# Mutating a helical minibinder against AhpD

A tyrosine with several methionines nearby marks a mostly helical patch on the target, the alkyl hydroperoxide reductase AhpD. A 68-residue minibinder is modelled against this patch. Every structure and outcome here is a computed prediction, with no measurement of binding behind it.

Target sequence: MSIEQLKQAIPDFAKDIRLNVSNLFANMAQSGLTETQFYGVALAVAYTLKDRRIIGAIKADGALYITAQLEHAVQTAAALMTMNNVYYRAIHLAENKELASLPANLRMNGMVNPGVAKADFELFALAVSAINGCGMCIHSHVKQLLEHELNKIAVQSVLRIAAVLNACSFALSQNEL

Starting binder sequence: SPELIRPALREILRDKEEYGKESGLINFRYWFMPHLPDEEEREAARRFLKKHFGMTDEEVEELFRSLQ

Modelled complex:
Amino acid sequence: MSIEQLKQAIPDFAKDIRLNVSNLFANMAQSGLTETQFYGVALAVAYTLKDRRIIGAIKADGALYITAQLEHAVQTAAALMTMNNVYYRAIHLAENKELASLPANLRMNGMVNPGVAKADFELFALAVSAINGCGMCIHSHVKQLLEHELNKIAVQSVLRIAAVLNACSFALSQNEL
Amino acid sequence: SPELIRPALREILRDKEEYGKESGLINFRYWFMPHLPDEEEREAARRFLKKHFGMTDEEVEELFRSLQ
Repeated sequence: MSIEQLKQAIPDFAKDIRLNVSNLFANMAQSGLTETQFYGVALAVAYTLKDRRIIGAIKADGALYITAQLEHAVQTAAALMTMNNVYYRAIHLAENKELASLPANLRMNGMVNPGVAKADFELFALAVSAINGCGMCIHSHVKQLLEHELNKIAVQSVLRIAAVLNACSFALSQNEL
Repeated sequence: SPELIRPALREILRDKEEYGKESGLINFRYWFMPHLPDEEEREAARRFLKKHFGMTDEEVEELFRSLQ
């Protein structure tokens, strides 16, 4: 099933989300991301949403760009950031310096050699963190990306992909009620 | 206080020894992010990074800047 077919399944009350999905993919060339980065980010979002429909459609439409190495890196980013986003969001919200100073004892070795460029992994990590809503994580990833030659248009596109696909997932799920 | 951060620095050192320098620095990044160390804690962290990671003063300041 393609993104086009999923888009057609979006119910009429969410027609603006249908339009946003259309614009997202139509404007890929202006996203500041390569095709590989774009589909990697979209796949990271889809995995974090746990939406098999969107995962399948991204993999189908992005088949030329989604290698086994890219998919592994995306899954690693989704797994590690989903863990970190819970912990560090909670630490931030606790507002307790002593608690924040303790060792977290969370292992992140998968970040050392992710099988893709470090900037690409950081893009995926940002996408996952946006879905999970960890403000400190988002700040850190955005800062790293901007300091390491990604322009702000590419960073903005990651956030737009996350927002649009999140709403798409919600809209499609309403057909199952 | 410098005493408050020593357990976290010990964990970072263990990561470096078991999984390599980059793993230790990733752990350092994620510890530093929520901690917001005061001046004494930053100095203790600076000495730690220089001693155990072989960093120069310039490299340490670049790391701190990148994490703020």

In the starting model, binder helix 2 lies across target Tyr88, Met108, Met111 and Met136, while helix 1 follows the target loop around Pro103 and Arg107. Each candidate is made from, and compared with, the best design so far, called the reference. All mutations are in the binder.

## 1. p.Glu11Asn

Binder Glu11, in helix 1, rests against target Pro103. With asparagine there, the candidate is predicted to bind about as well, and the reference stays.

Asn11 keeps the proline contact and adds a hydrogen bond to target Asn105. Elsewhere, binder Met33 and Ser66 reach target Ser140 and Glu147, respectively. The new hydrogen bond may merely replace one to water.

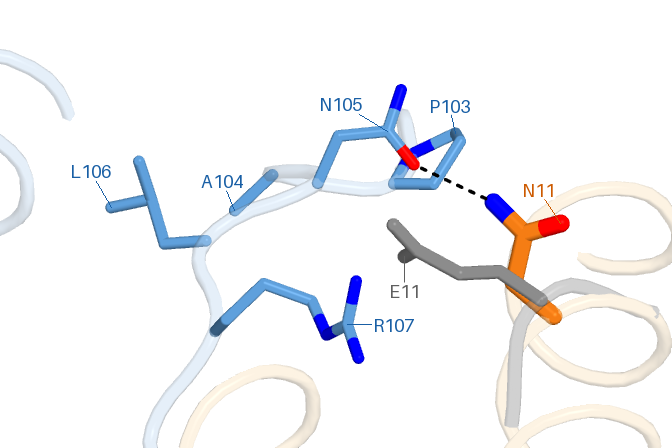
The p.Glu11Asn site, with the old side chain gray, the new one orange, and target residues including Pro103 and Asn105 blue. Throughout, dashed lines are the polar contacts of just the one model drawn; the description keeps to bonds found in a majority of the models.

## 2. p.Met33Ile

In helix 2, binder Met33 lies against target Tyr88 and Met136. Changing it to isoleucine is predicted to diminish binding, and the mutation is dropped.

The binder cannot be placed reliably, so its new contacts are unknown. Both residues are hydrophobic, which suggests that shape matters: short, β-branched isoleucine may not reach where flexible methionine does.

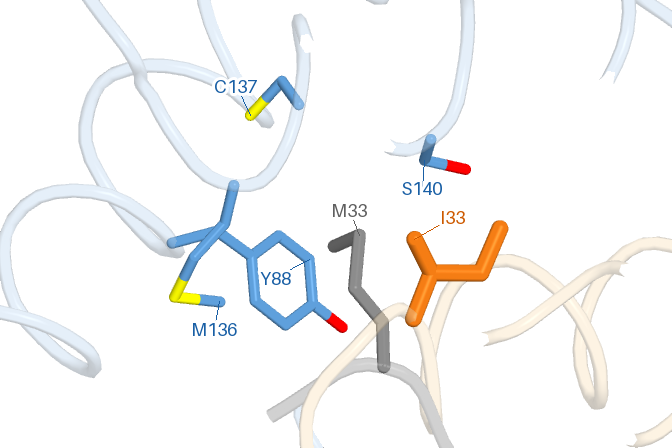
The p.Met33Ile mutation beside target Tyr88, Met136, Cys137 and Ser140.

## 3. p.Leu4Arg/p.Ala8Gln

Both mutations fall in helix 1, where Leu4 touches target Glu98 and Ser101, and Ala8 touches target Pro103. This candidate is predicted to bind worse and is set aside.

Its position on the target is uncertain. Long polar side chains may suit these small packing contacts poorly, though either mutation could be responsible.

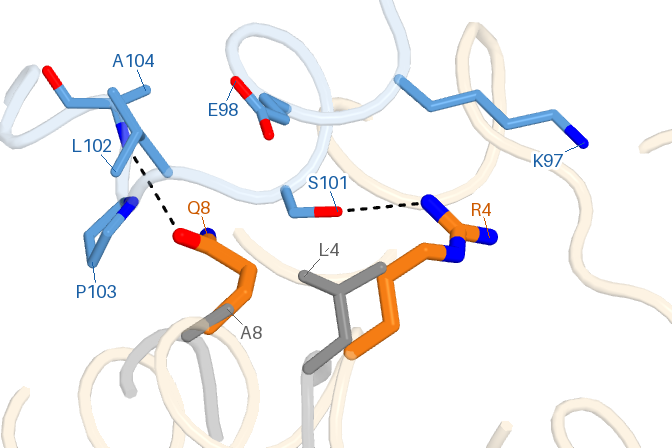
The p.Leu4Arg/p.Ala8Gln pair with target Lys97, Glu98, Ser101 and Pro103.

## 4. p.Arg29Gln/p.Trp31Ile

On binder helix 2, Arg29 grazes target Gln144, and Trp31 hydrogen-bonds to the backbone of target Ser101. Together the mutations are predicted to diminish binding, so neither is kept.

No dependable complex emerges. Isoleucine lacks the broad ring of tryptophan, a plausible cost beside the target backbone, but the loss of the arginine may also contribute.

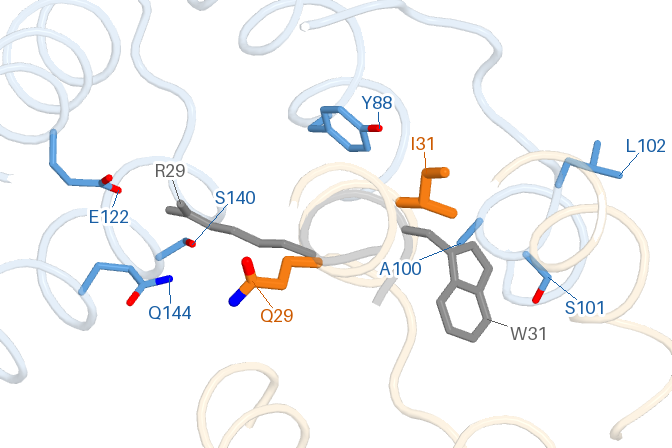
The p.Arg29Gln/p.Trp31Ile candidate laid onto the reference pose, near target Ala100, Ser101, Leu102 and Gln144.

## 5. p.Pro7Tyr/p.Tyr19His/p.Arg29Asn/p.His35Thr

In helix 1, binder Pro7 meets target Pro103, and Tyr19 meets target Asn109. Binder Arg29 brushes target Gln144, while His35, in the loop after helix 2, touches and hydrogen-bonds to target Ser101. The candidate is predicted to bind worse, leaving the reference unchanged.

With the binding geometry unresolved and the mutations so widely spread, the loss cannot be traced to any one of them.

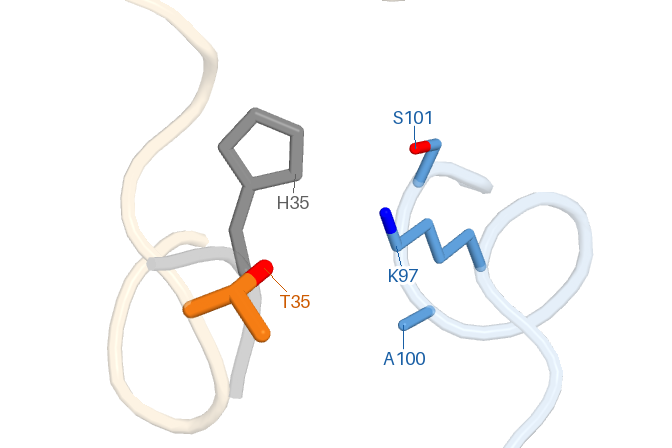
The p.His35Thr mutation next to target Lys97, Ala100 and Ser101.

## 6. p.Ala8Ser/p.Tyr30Leu

Binder Ala8 sits against target Pro103, and Tyr30 of helix 2 nestles among target Asn84, Tyr88, Met108 and Met111. The pair of mutations is predicted to diminish binding and is discarded.

The model settles on no trustworthy arrangement. Leucine probably fills the tyrosine's pocket less completely, although an effect of Ser8 cannot be excluded.

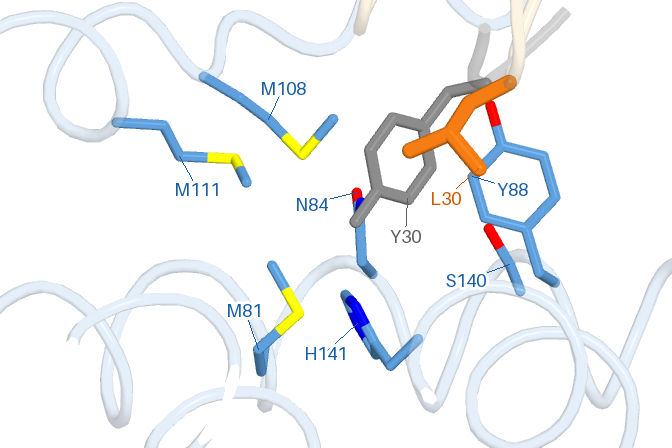
The p.Tyr30Leu mutation among target Asn84, Tyr88, Met108 and Met111.

## 7. p.Ala8Val/p.Asp15Thr/p.Ile26Lys/p.Met33Tyr

In helix 1, Ala8 contacts target Pro103, and Asp15 forms a salt bridge with target Arg107. In helix 2, Ile26 covers target Met108, Met111 and Val112, and Met33 leans on target Tyr88 and Met136. Predicted to bind worse, this candidate goes no further.

Its contacts cannot be read with confidence. Removing a salt bridge and putting a charged lysine against a hydrophobic patch are both plausible costs, but neither is tested alone.

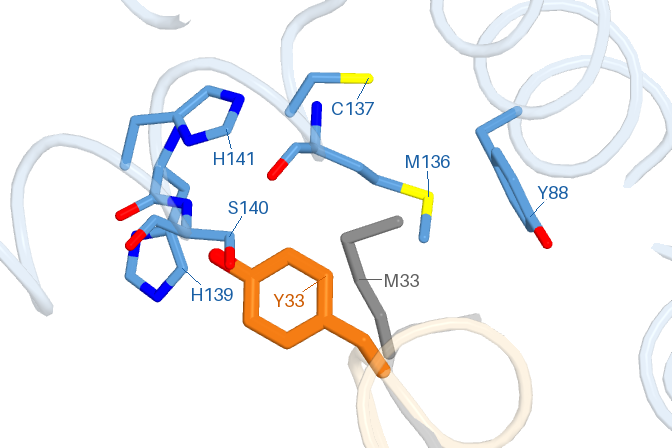
The p.Met33Tyr mutation, with the candidate laid onto the reference pose, near target Tyr88, Met136 and Ser140.

## 8. p.Tyr19Ser/p.Tyr30Leu

Binder Tyr19 lies against target Asn109, while Tyr30 occupies the pocket formed by target Asn84, Tyr88, Met108 and Met111. Replacing both is predicted to diminish binding, and the tyrosines stay.

Again the placement is unreliable. Leu30 is shared with candidate 6, which strengthens the suspicion of an underfilled pocket without isolating it.

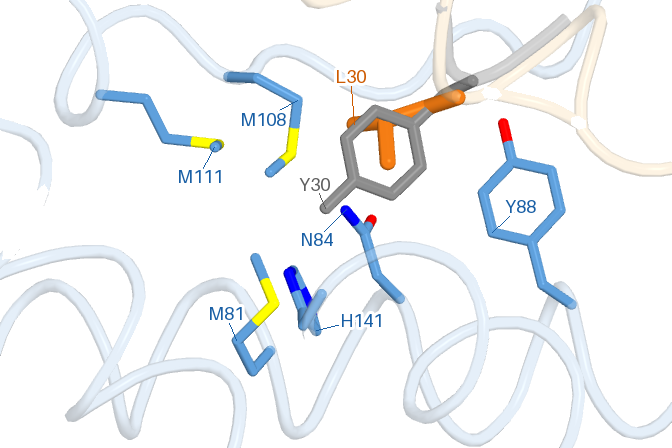
The p.Tyr30Leu mutation with target Met81, Asn84, Tyr88, Met108, Met111 and His141.

## 9. p.Ile26Leu/p.His35Asp

Binder Ile26 presses on target Met108, Met111 and Val112, and His35 hydrogen-bonds to target Ser101. The candidate is predicted to bind worse and is not retained.

No clear binding mode is found. Leucine preserves hydrophobicity but alters the branching, while aspartate trades a ring for a short, charged group. Either could disturb the fit.

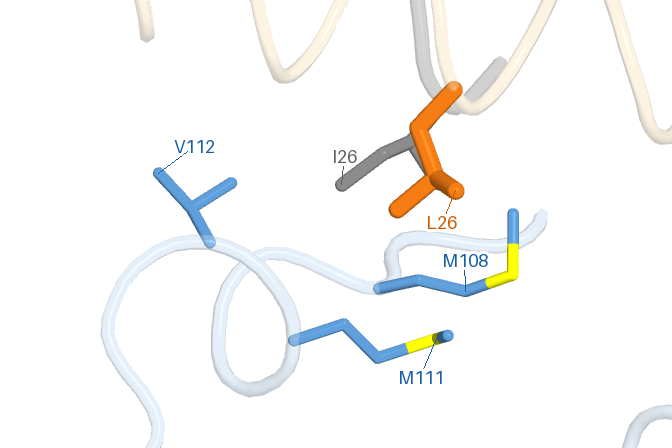
The p.Ile26Leu mutation facing target Met108, Met111 and Val112.

## 10. p.Ser23Asn

Binder Ser23, early in helix 2, hydrogen-bonds to target Asn109. Asparagine leaves predicted binding essentially unchanged, so the starting design remains the reference.

Asn23 touches Asn109 without the hydrogen bond, and binder Glu62 comes near the like-charged target Glu147. The serine's bond appears to be dispensable.

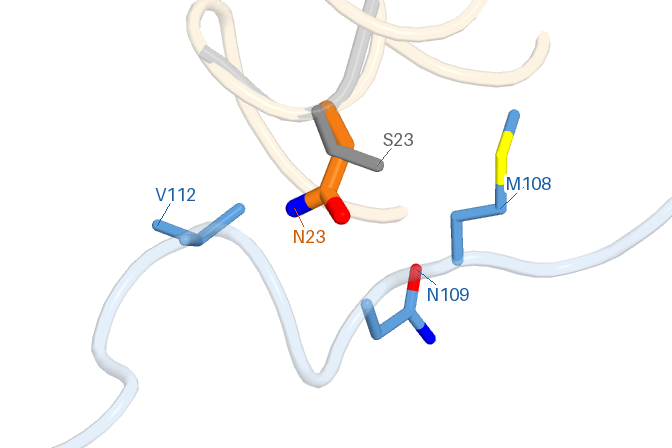
The p.Ser23Asn mutation alongside target Met108, Asn109 and Val112.

## 11. p.Tyr30Trp

Binder Tyr30, surrounded by target Asn84, Tyr88, Met108 and Met111, becomes tryptophan. The mutation is predicted to boost binding, and this candidate becomes the reference.

Trp30 keeps those neighbours and also reaches target Met81, Cys137 and His141. Elsewhere, binder Ser66 gains a backbone hydrogen bond with target Gln144. The larger ring system probably fills space that tyrosine leaves open, against sulfur-containing and aromatic side chains that suit it. That reading also fits the losses with the smaller leucine.

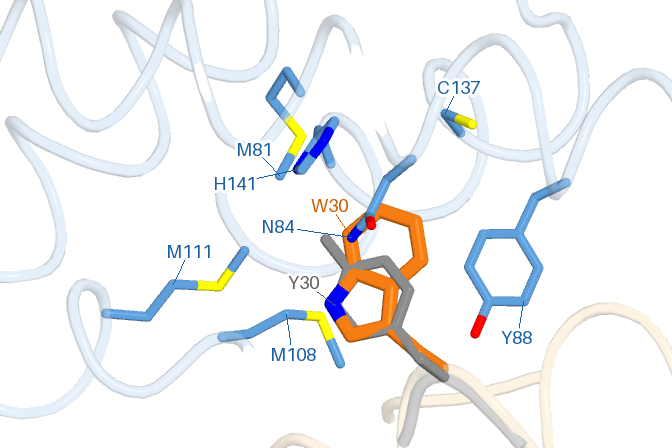
The p.Tyr30Trp mutation amid target Met81, Tyr88, Met108, Cys137 and His141.

## 12. p.His35Tyr/p.Arg42Lys

In the new reference, binder His35 touches target Lys97 and Ser101, whereas Arg42 in helix 3 has no consistent target partner. The candidate is predicted to bind better, and both mutations pass into the reference.

Tyr35 keeps those contacts and adds target Ala100, while Lys42 still makes no lasting contact. Binder Trp31 gains hydrogen bonds to the backbone of target Ala100 and Leu102, and Ala8 again meets target Pro103. Binder Leu4 loses target Glu98, Glu11 its hydrogen bond to the target Asn105 backbone, and Arg29 a salt bridge with target Glu122. The broader ring at position 35 is the likelier cause of the gain, although the mutations are not separated.

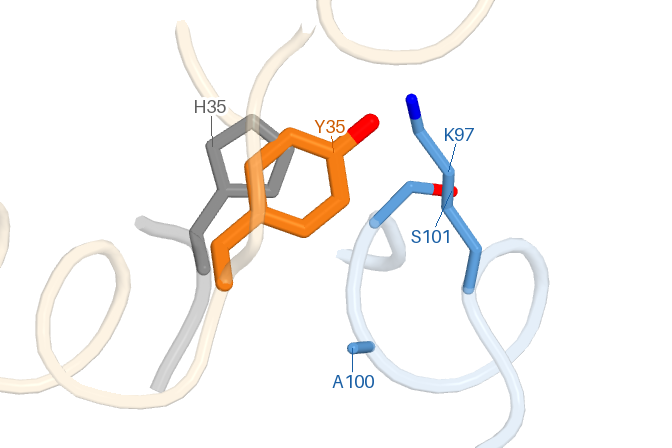
The p.His35Tyr mutation beside target Lys97, Ala100 and Ser101.

## 13. p.Tyr35Arg

Binder Tyr35 spreads over target Lys97, Ala100 and Ser101. With arginine in its place, the candidate is predicted to bind far worse, and tyrosine is retained.

Arg35 touches and hydrogen-bonds to Ser101 but leaves Lys97 and Ala100. Binder Gln68 loses a backbone hydrogen bond with target Lys143, while Trp30 regains target Met111. The new hydrogen bond apparently cannot replace the ring's packing, and a positive charge near Lys97 may add repulsion.

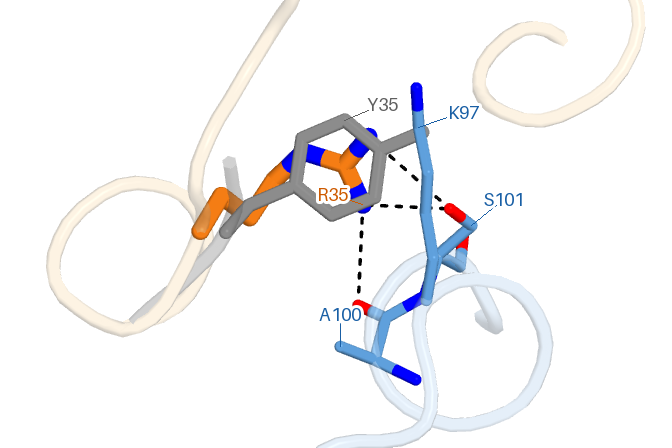
The p.Tyr35Arg mutation with target Lys97, Ala100 and Ser101.

## 14. p.Trp30His/p.Ser66Met

Binder Trp30 now contacts target Met81, Asn84, Tyr88, Met108, Cys137 and His141. Ser66, in helix 4, only skims target Lys143 and Glu147. These mutations are predicted to diminish binding sharply, and the reference holds.

His30 hydrogen-bonds to Asn84 and touches target Tyr88, Met108 and Met111, but no longer reaches Met81, Cys137 or His141. Met66 settles against target Lys143, Gln144 and Glu147, and binder Glu62 approaches the like charge of Glu147. A smaller, more polar ring in the pocket is the probable cost, though Met66 may share the blame.

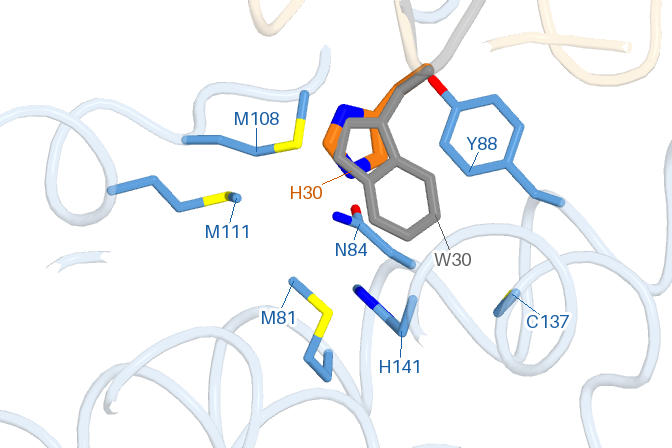
The p.Trp30His mutation among target Met81, Asn84, Tyr88, Cys137 and His141.

## 15. p.Ser23Asn/p.Asn27Gln/p.Trp31Phe/p.Pro34Ala

All of these positions lie in binder helix 2. Ser23 hydrogen-bonds to target Asn109, and Asn27 lightly touches target Leu106 and Met108. Trp31 hydrogen-bonds to the backbone of target Ala100, Ser101 and Leu102, and Pro34 rests on target Tyr88, Ile91 and Met136. The combination is predicted to boost binding and becomes the reference.

Asn23 lies against target Asn109 and Val112, and Gln27 hydrogen-bonds to the target Leu106 backbone. Phe31 touches Ser101 without hydrogen bonding, and Ala34 keeps Tyr88 and Met136 but not Ile91. Binder Trp30 and Met33 gain target Met111 and Ser140, respectively. Binder Ala8 loses target Pro103, and Glu11 loses target Asn105 and a salt bridge with Arg107.

Glutamine's longer reach may help, as may alanine's preference for helices, but no single mutation can be credited. Asn23 alone makes little difference in candidate 10.

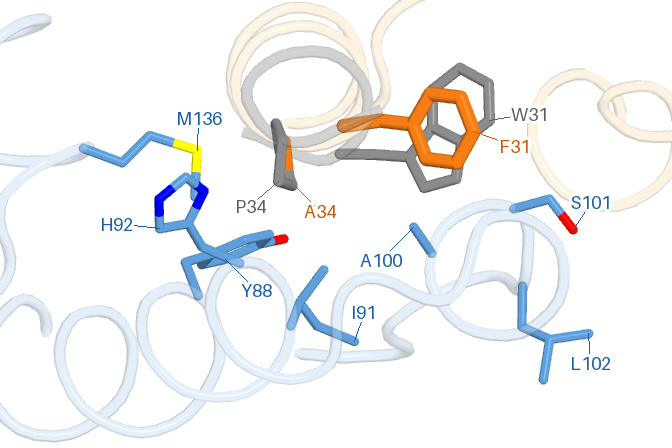
The p.Trp31Phe/p.Pro34Ala mutations near target Tyr88, Ile91, Ser101 and Met136.

## The resulting design

Candidate 15 is the best overall and is predicted to bind far better than the starting design, with a confidently modelled interface. It carries p.Ser23Asn/p.Asn27Gln/p.Tyr30Trp/p.Trp31Phe/p.Pro34Ala/p.His35Tyr/p.Arg42Lys.

Final binder sequence: SPELIRPALREILRDKEEYGKENGLIQFRWFFMAYLPDEEEKEAARRFLKKHFGMTDEEVEELFRSLQ

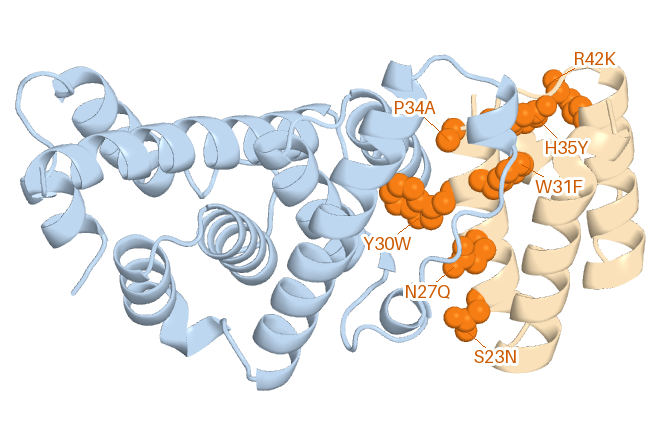
The whole final complex, with the target pale blue, the binder pale orange, and side chains that differ from the start as orange spheres.

## What AhpD wants from a binder

The predictions favor an interface carried by binder helix 2 and the loop after it. The clearest preferences are tryptophan at position 30, filling the methionine-lined pocket beside target Tyr88, and tyrosine at 35, covering target Lys97, Ala100 and Ser101. Flexible methionine is favored over isoleucine at 33.

With less direct support, they favor hydrophobic isoleucine at 26, glutamine at 27 reaching the target loop's backbone, an aromatic ring at 31, alanine at 34, and aspartate at 15 opposite target Arg107. Positions 11 and 23 tolerate asparagine.

They disfavor arginine at 35 and, judging from combined mutations, smaller side chains at 30, lysine at 26, and long polar residues at 4 and 8. Across these models, a ring that fits the target's surface appears to count for more than an added hydrogen bond.